# Fitting an antibody Fv to a charged helix of Ribonuclease Z

A leucine, sticking out from a helix rich in charged residues, marked the centre of this site on bacterial Ribonuclease Z. The binder was an antibody Fv. All structures and outcomes here came from computed predictions of the interface, not from measured affinities.

Target sequence: MIVKKGANYTLIKPKAKDFDTFLAEFDALYKGLNQTNLILDLSKITNNSAKNINQLLPMLKQSKLLKKSFIVVAQAINIESISNQITCTPTLLEAKDILEMEMIERDLGF

Starting Fv: VH: EVQLQESGPSLVKPSQTLSLTCSVTGDSDSILTLSWIRKFPGNKLEYMGYIDYDGETYYHPSLKSRISITRDTSKNQYYLQLNSVTTEDTATYYCARIFRGYWGQGTSVTVSS VL: DIVLTQSPATLSVTPGDSVSLSCRASQSVNRYLHWYQQKSHESPRLLIKYASESVSGIPSRFSGSGSGTDFTLSINSVETEDFGMYFCQQLSAGTFTFGGGTKLEIK

Backbone model:
């Protein structure tokens, strides 16, 4: 798993192509990462089903309580089956744009 | 609201480097994710690439050997360089925030001997 | 790469006509498609985001529909200021490609 520091976020890129392997590794590291905004770039995962993406919801809820963004990048996802609490976008560029918006909204007290 | 304004030469000779500036003004001192796009004669649009607010770049594969996108955050300016231009690079060039749908005014560049 | 094919290339209409412009993707882009208008000597103007979402300040006569590979921009009762070029853009893949455009012109 690749962990990269950005300007205002930590970028997570799985080395594994399997979601269950990624999830096990990420779950083990999450508590050490949840004080930062997180972008999870799952574009190389081959089985990004809505069911799999929705398994991230407990950690997303914890990040939200800590006032940190939790944004998922995944291609070819049926967005209607993903929980409406999960921010999922097809490209990393859009994830960074959404993060900027969320940080501005938090600074304004939303 | 930020405003985007492109500037640079209107005429460049073949084989030279095209250098353009996107100046950002308005109510934000934030570092932007900014895209460059061009429109050819005949109204064809081409996405050229971007620089994100971390300074990471993406270039369209057809341009990758010739293009450079950079910035100077102290000046709120973003730059496009296109090397070894030909007459096929004659176009109107735009900087844009594509997820916001906000584009600069555009600047016309002719490549001619 | 994702290719966007717009049709027709040119559409000649009388003000007051209702029209539909087509954009077809070579592979699914889900709903990640924007529609732009560009009049002569102006910058592109975002009309519709994410296939069907309205944009503030855009007249309600503009609407979008579709998902996957087939998308439509509809203009109810074309006005004289609507003549110009219309482009679709996909935002599903990092190449962010544009369609070839449809020219809407006065008959």

H: and L: mark the binder's heavy and light chains, numbered sequentially rather than by an antibody scheme. Target residues have no prefix.

At the start, H:T33, H:Y50, H:F99 and L:F96 surrounded that leucine, L93. H:D52 and H:D54 paired with K96, while H:R100 paired with D97 and E100. Each trial was built on the current lead and compared with it.

## The loops around P90, L93 and E94

Trial 1 made L:R31K + L:L91T, and predicted binding was stronger. L:K31 lay against I79, whereas the arginine had made no lasting contact. The smaller, polar L:T91 still only grazed P90 and T91, and now E94 too. Elsewhere, H:Y53 left Y9 and hydrogen-bonded to the K96 backbone, and H:R100 reached M101. Neither mutation could be credited alone, and both were carried forward.

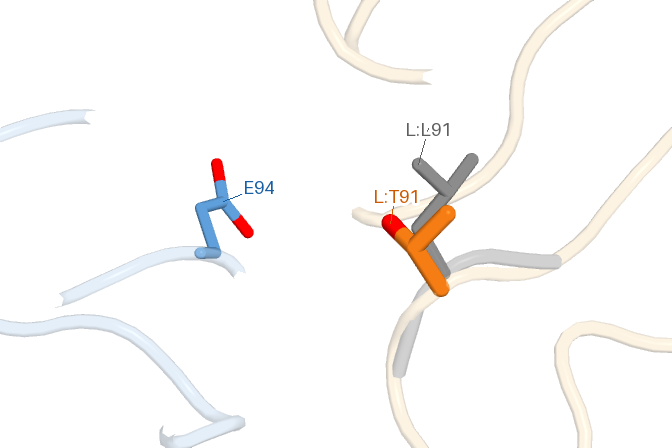
L:L91T beside E94, with the old side chain gray, the new one orange and the target blue. These views use one predicted model apiece and draw its polar contacts as dashes; only those that persist from model to model count as bonds in the text.

In trial 2, H:D54Y + H:F99R + L:Y32M + L:A93L was predicted to be very harmful. The variant could not be placed reliably on the target, leaving only the old contacts as a guide. H:D54 had bonded to A7, Y9 and K96, H:F99 had covered L93, E94 and D97, and L:Y32 had rested on P90. Removing a salt bridge and both rings together probably cost too much.

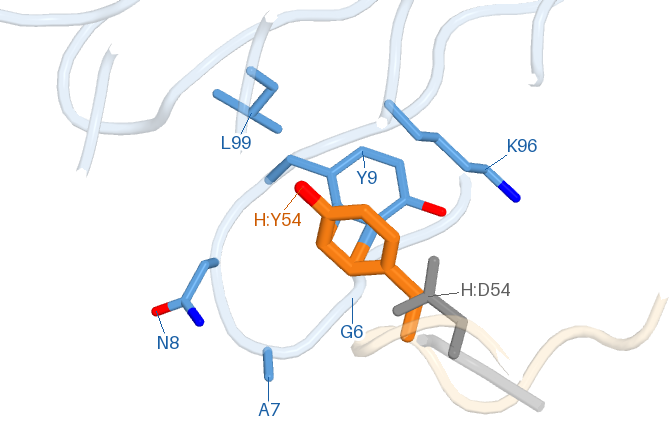
H:D54Y with target residues including A7, Y9 and K96.

Trial 3 tried H:Y53N + H:F99T + L:Y50S + L:T91D, which weakened predicted binding. H:T99 kept the phenylalanine's partners, and H:N53 exchanged A7 and K96 for a hydrogen bond to Y9. E94 lost its packing and hydrogen bond with L:Y50, while L:D91 put a negative charge beside it. That repulsion may have contributed, and new salt bridges from H:R97 to D97 and from L:K49 to E94 did not rescue the variant.

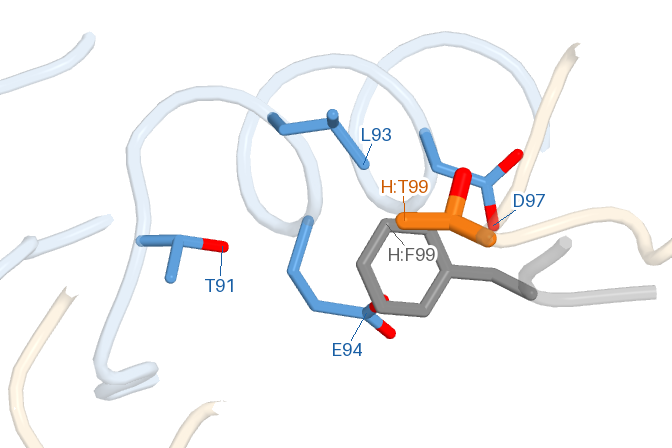
H:F99T facing T91, L93, E94 and D97.

With H:T33F + L:A93S, trial 4 gave stronger predicted binding and became the current lead. The threonine had touched only L93, but the larger ring also reached K96 and D97. Its neighbour H:L32 settled against L99 and E100, although H:Y53 let go of K96 and H:D54 lost its hydrogen bond to Y9. L:S93 stayed as peripheral as the alanine, so the heavy-chain mutation seemed the likelier cause, though it was not tested alone.

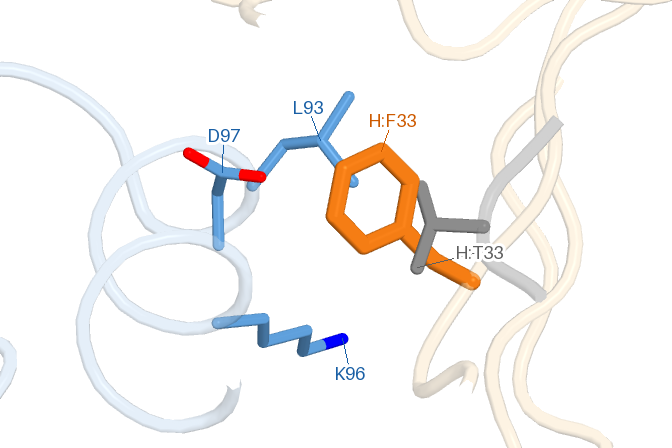
H:T33F next to L93, K96 and D97.

Trial 5 combined H:Y50W + L:Y32H + L:S93L, and predicted binding was much weaker. The local contacts explained this poorly: H:W50 kept L93 and added K96, H-bonding to E94 appeared at L:H32, and L:L93 hardly met the target. The losses lay elsewhere, between H:L32 and E100, H:R100 and D97, and L:K31 and I79. The new side chains may have shifted the overall fit.

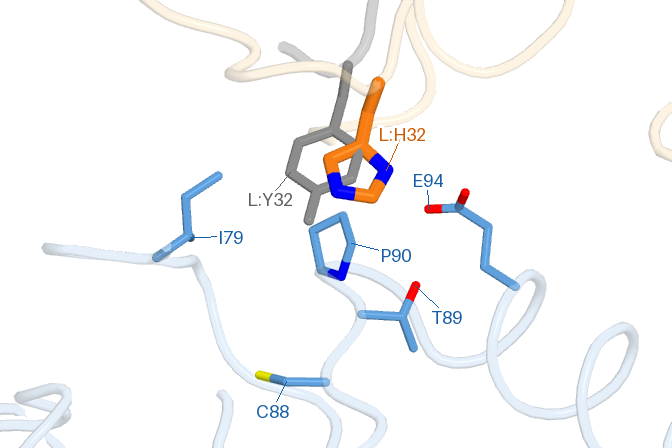
L:Y32H among I79, C88, T89, P90 and E94.

## CDR-H2 and the surface around Y9 and K96

H:D54F + L:K31Y, in trial 6, was predicted to be severely harmful, and no dependable bound arrangement emerged. In the current lead, H:D54 touched G6 and hydrogen-bonded to the A7 backbone, while L:K31 lay on I79. A phenyl ring cannot replace that hydrogen bond, although either bulky residue could have been responsible.

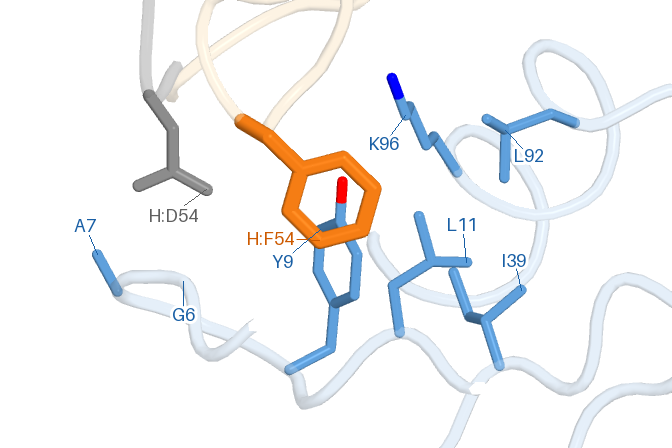
H:D54F laid onto the earlier design's pose, near G6, A7, Y9 and K96.

Trial 7 introduced H:D52G + H:F99L and left predicted binding far weaker, again without a trustworthy model of the complex. Glycine removed the carboxylate that had paired with K96 and hydrogen-bonded to Y9, and it may have loosened the loop. Leucine remained hydrophobic but lacked the flat face that had covered L93, E94 and D97.

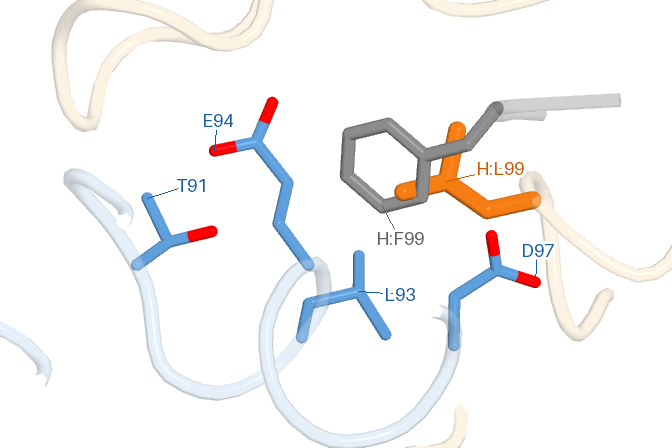
H:F99L with T91, L93, E94 and D97.

Trial 8 brought in H:D29I + H:F33S + H:Y53F + L:S92Y, a set predicted to be helpful. Without its hydroxyl, the H:53 ring moved from A7 onto Y9, K96 and E100, and H:D54 regained its bonds to Y9 and K96. L:Y92 kept the backbone hydrogen bond to Q75 and added packing on Q75 and P90. These gains apparently outweighed the packing given up by the small H:S33, while H:I29 stayed off the target. All four mutations entered the current lead.

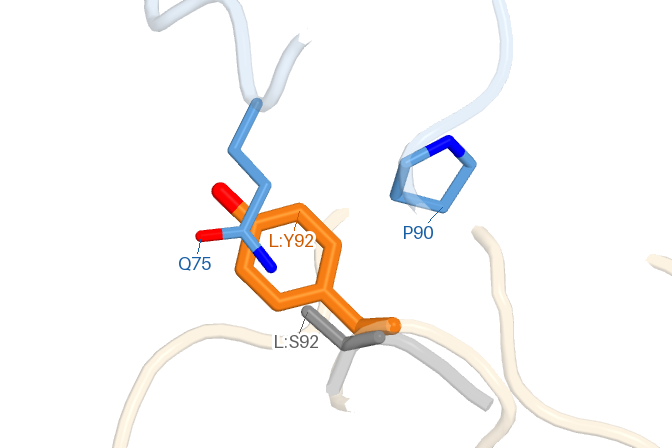
L:S92Y alongside Q75 and P90.

After H:F53Y + H:D54N + L:K31R + L:S93A in trial 9, predicted binding was weaker. H:N54 still hydrogen-bonded to Y9, but a neutral amide could not keep the salt bridge to K96. H:Y53 also lacked the phenylalanine's contact with E100. The light-chain positions had little or no contact before or after, which pointed toward the heavy-chain pair.

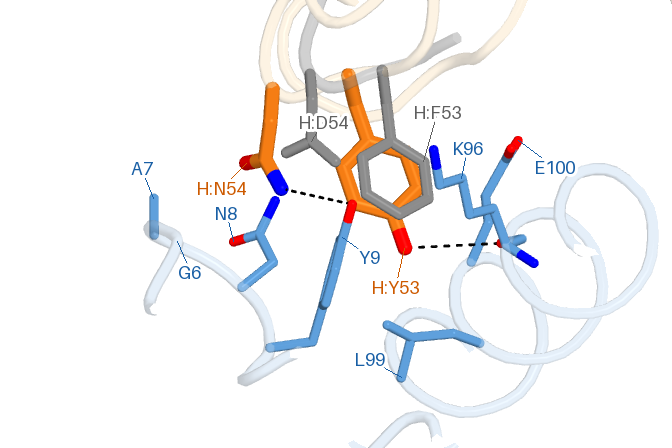
H:F53Y + H:D54N with target residues including Y9, K96 and E100.

Trial 10 tested H:D52Q + L:S93Y, and predicted binding fell sharply. The longer, uncharged glutamine touched L92 instead of pairing with K96, while L:Y93 merely brushed Q75. Losing the charge pair was the simplest explanation, consistent with trial 7.

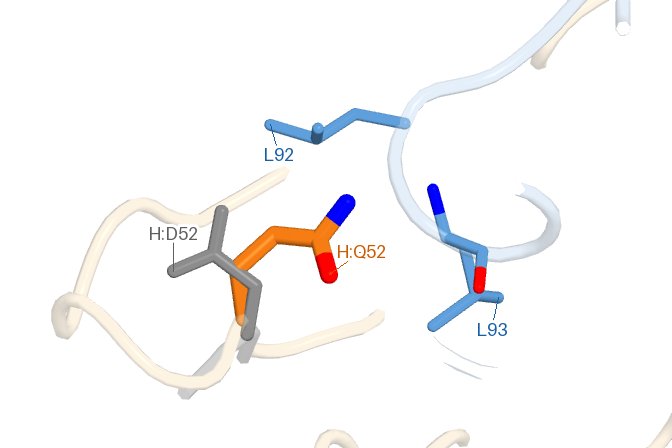
H:D52Q near L92 and L93, with the old binder laid onto the new pose.

## The aromatic residues from L93 out to Y9 and Q75

For trial 11, H:Y50H + H:F99Y was predicted to be harmless but no real gain, so it was not kept. H:H50 still lay against L93. H:Y99 preserved the packing on L93, E94 and D97 and added a hydrogen bond to T91. These positions seemed to accept rings of roughly similar size.

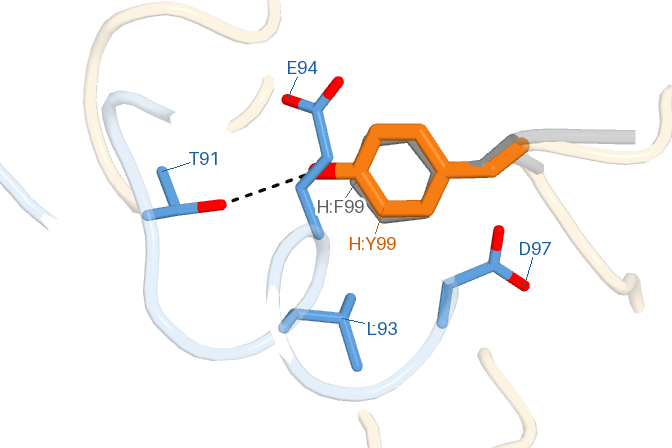
H:F99Y beside T91, L93, E94 and D97.

Trial 12 made H:D52E + H:F53I + L:N30T + L:F96V, with much weaker predicted binding and no reliable placement. Glutamate kept the charge but added length, which may have spoiled the geometry at K96. Branched side chains also replaced the rings that had covered Y9 and K96 (H:F53) and T91 and L93 (L:F96), as well as L:N30 beside I79. Their effects could not be separated.

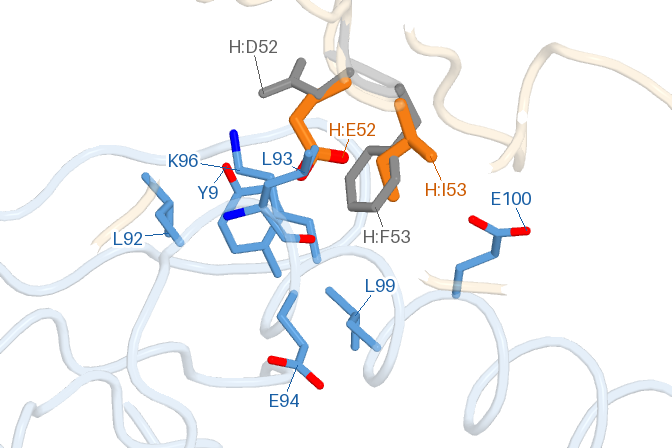
H:D52E + H:F53I laid onto the earlier design's pose, near Y9, L93, K96 and E100.

In trial 13, H:F53Y + H:D54N + L:N30S + L:Y92S was predicted to be highly harmful. H:N54 again lost the salt bridge to K96, although H:E56 picked one up and H:Y53 bonded to that lysine's backbone. The short serines gave up packing on I79, Q75 and P90. Trial 9 had the same heavy-chain pair and a smaller penalty, suggesting that this light-chain packing mattered.

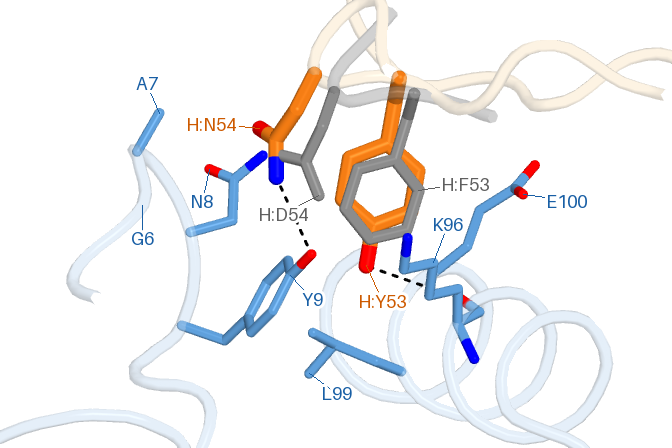
H:F53Y + H:D54N with target residues including N8, Y9 and K96.

Trial 14 restored starting residues through H:I29D + H:F53Y + L:T91L + L:Y92S, and predicted binding weakened. H:Y53 turned from Y9 and E100 toward A7, and L:S92 retained only its backbone bond to Q75. New hydrogen bonds to the backbones of K96 and A7 apparently did not repay the lost ring packing.

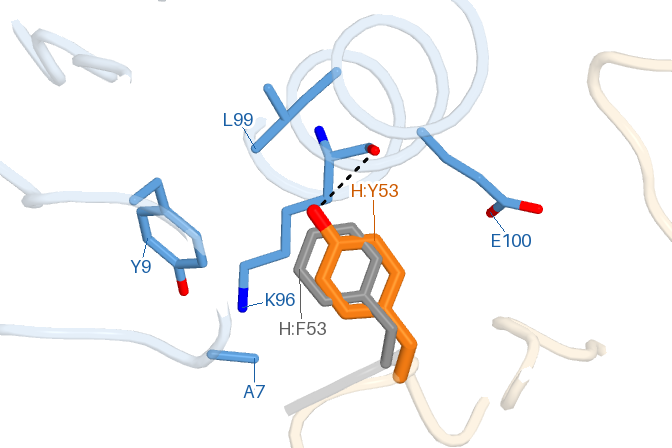
H:F53Y amid A7, Y9, K96, L99 and E100.

## CDR-L3 and the heavy-chain loops

Trial 15 changed H:L34I + L:G94L + L:T95P, which strengthened predicted binding and was carried forward. None of the new residues made lasting contact with the target, and the glycine had only skimmed T91, so the contacts did not explain the gain. Replacing a glycine and adding a proline both restrict a backbone, which might have steadied CDR-L3.

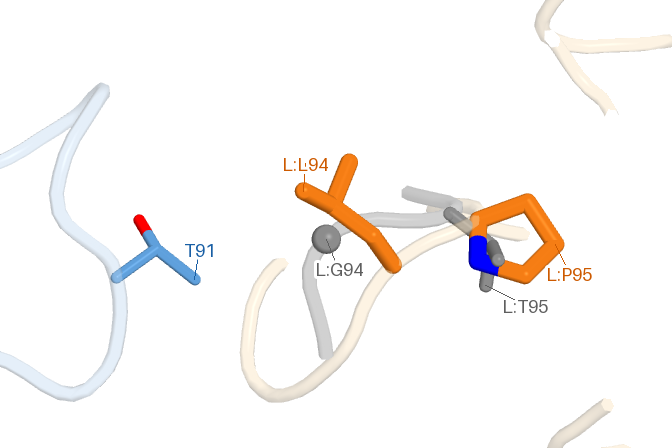
L:G94L + L:T95P shown with target T91.

Trial 16 paired H:D52Y + L:T91L, and predicted binding was far weaker. The tyrosine still lay against K96 but could not form a salt bridge, while L:L91 remained marginal. H:D54 lost its packing on Y9, and H:R100 lost its bond to the D97 backbone. H:E56 reached K96 and H:F53 gained packing, but neither seemed able to replace the aspartate.

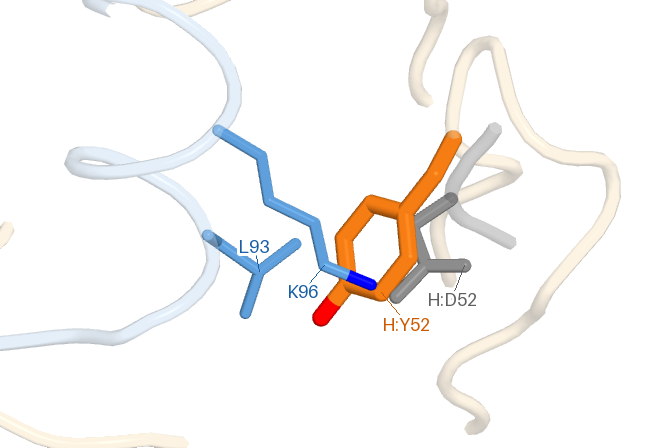
H:D52Y next to L93 and K96.

## The whole interface

The best design came from trial 15 and also carried the changes of trials 1, 4 and 8, with H:33 ending as serine. Its interface was confidently modelled, and its predicted binding was far stronger than that of the starting Fv.

Final Fv: VH: EVQLQESGPSLVKPSQTLSLTCSVTGDSISILSISWIRKFPGNKLEYMGYIDFDGETYYHPSLKSRISITRDTSKNQYYLQLNSVTTEDTATYYCARIFRGYWGQGTSVTVSS VL: DIVLTQSPATLSVTPGDSVSLSCRASQSVNKYLHWYQQKSHESPRLLIKYASESVSGIPSRFSGSGSGTDFTLSINSVETEDFGMYFCQQTYSLPFTFGGGTKLEIK

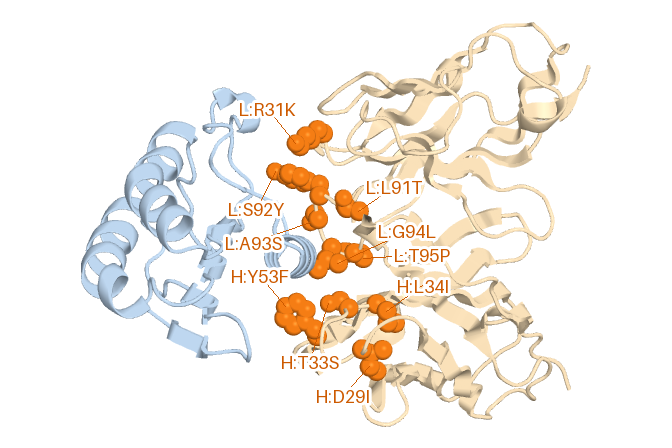
The final complex, with the target pale blue, the binder pale orange and side chains that differ from the start as orange spheres.

The predictions favored short acidic side chains at H:52 and H:54, facing K96. Every variant that replaced either aspartate fared worse, though always alongside other mutations. H:E56 opposite K4, and H:R97 and H:R100 opposite D97 and E100, completed the charge pattern but were never varied.

They also favored rings around L93 at H:50, H:99 and L:96, with histidine at H:50 and tyrosine at H:99 tolerated together. Phenylalanine at H:53 suited Y9 and K96, and tyrosines at L:32, L:50 and L:92 suited the surface formed by Q75, I79, P90 and E94. A less flexible CDR-L3 may have helped too. The changes to avoid, on these predictions, were neutralizing or enlarging the aspartates, trading these rings for small side chains, and placing an acid beside E94.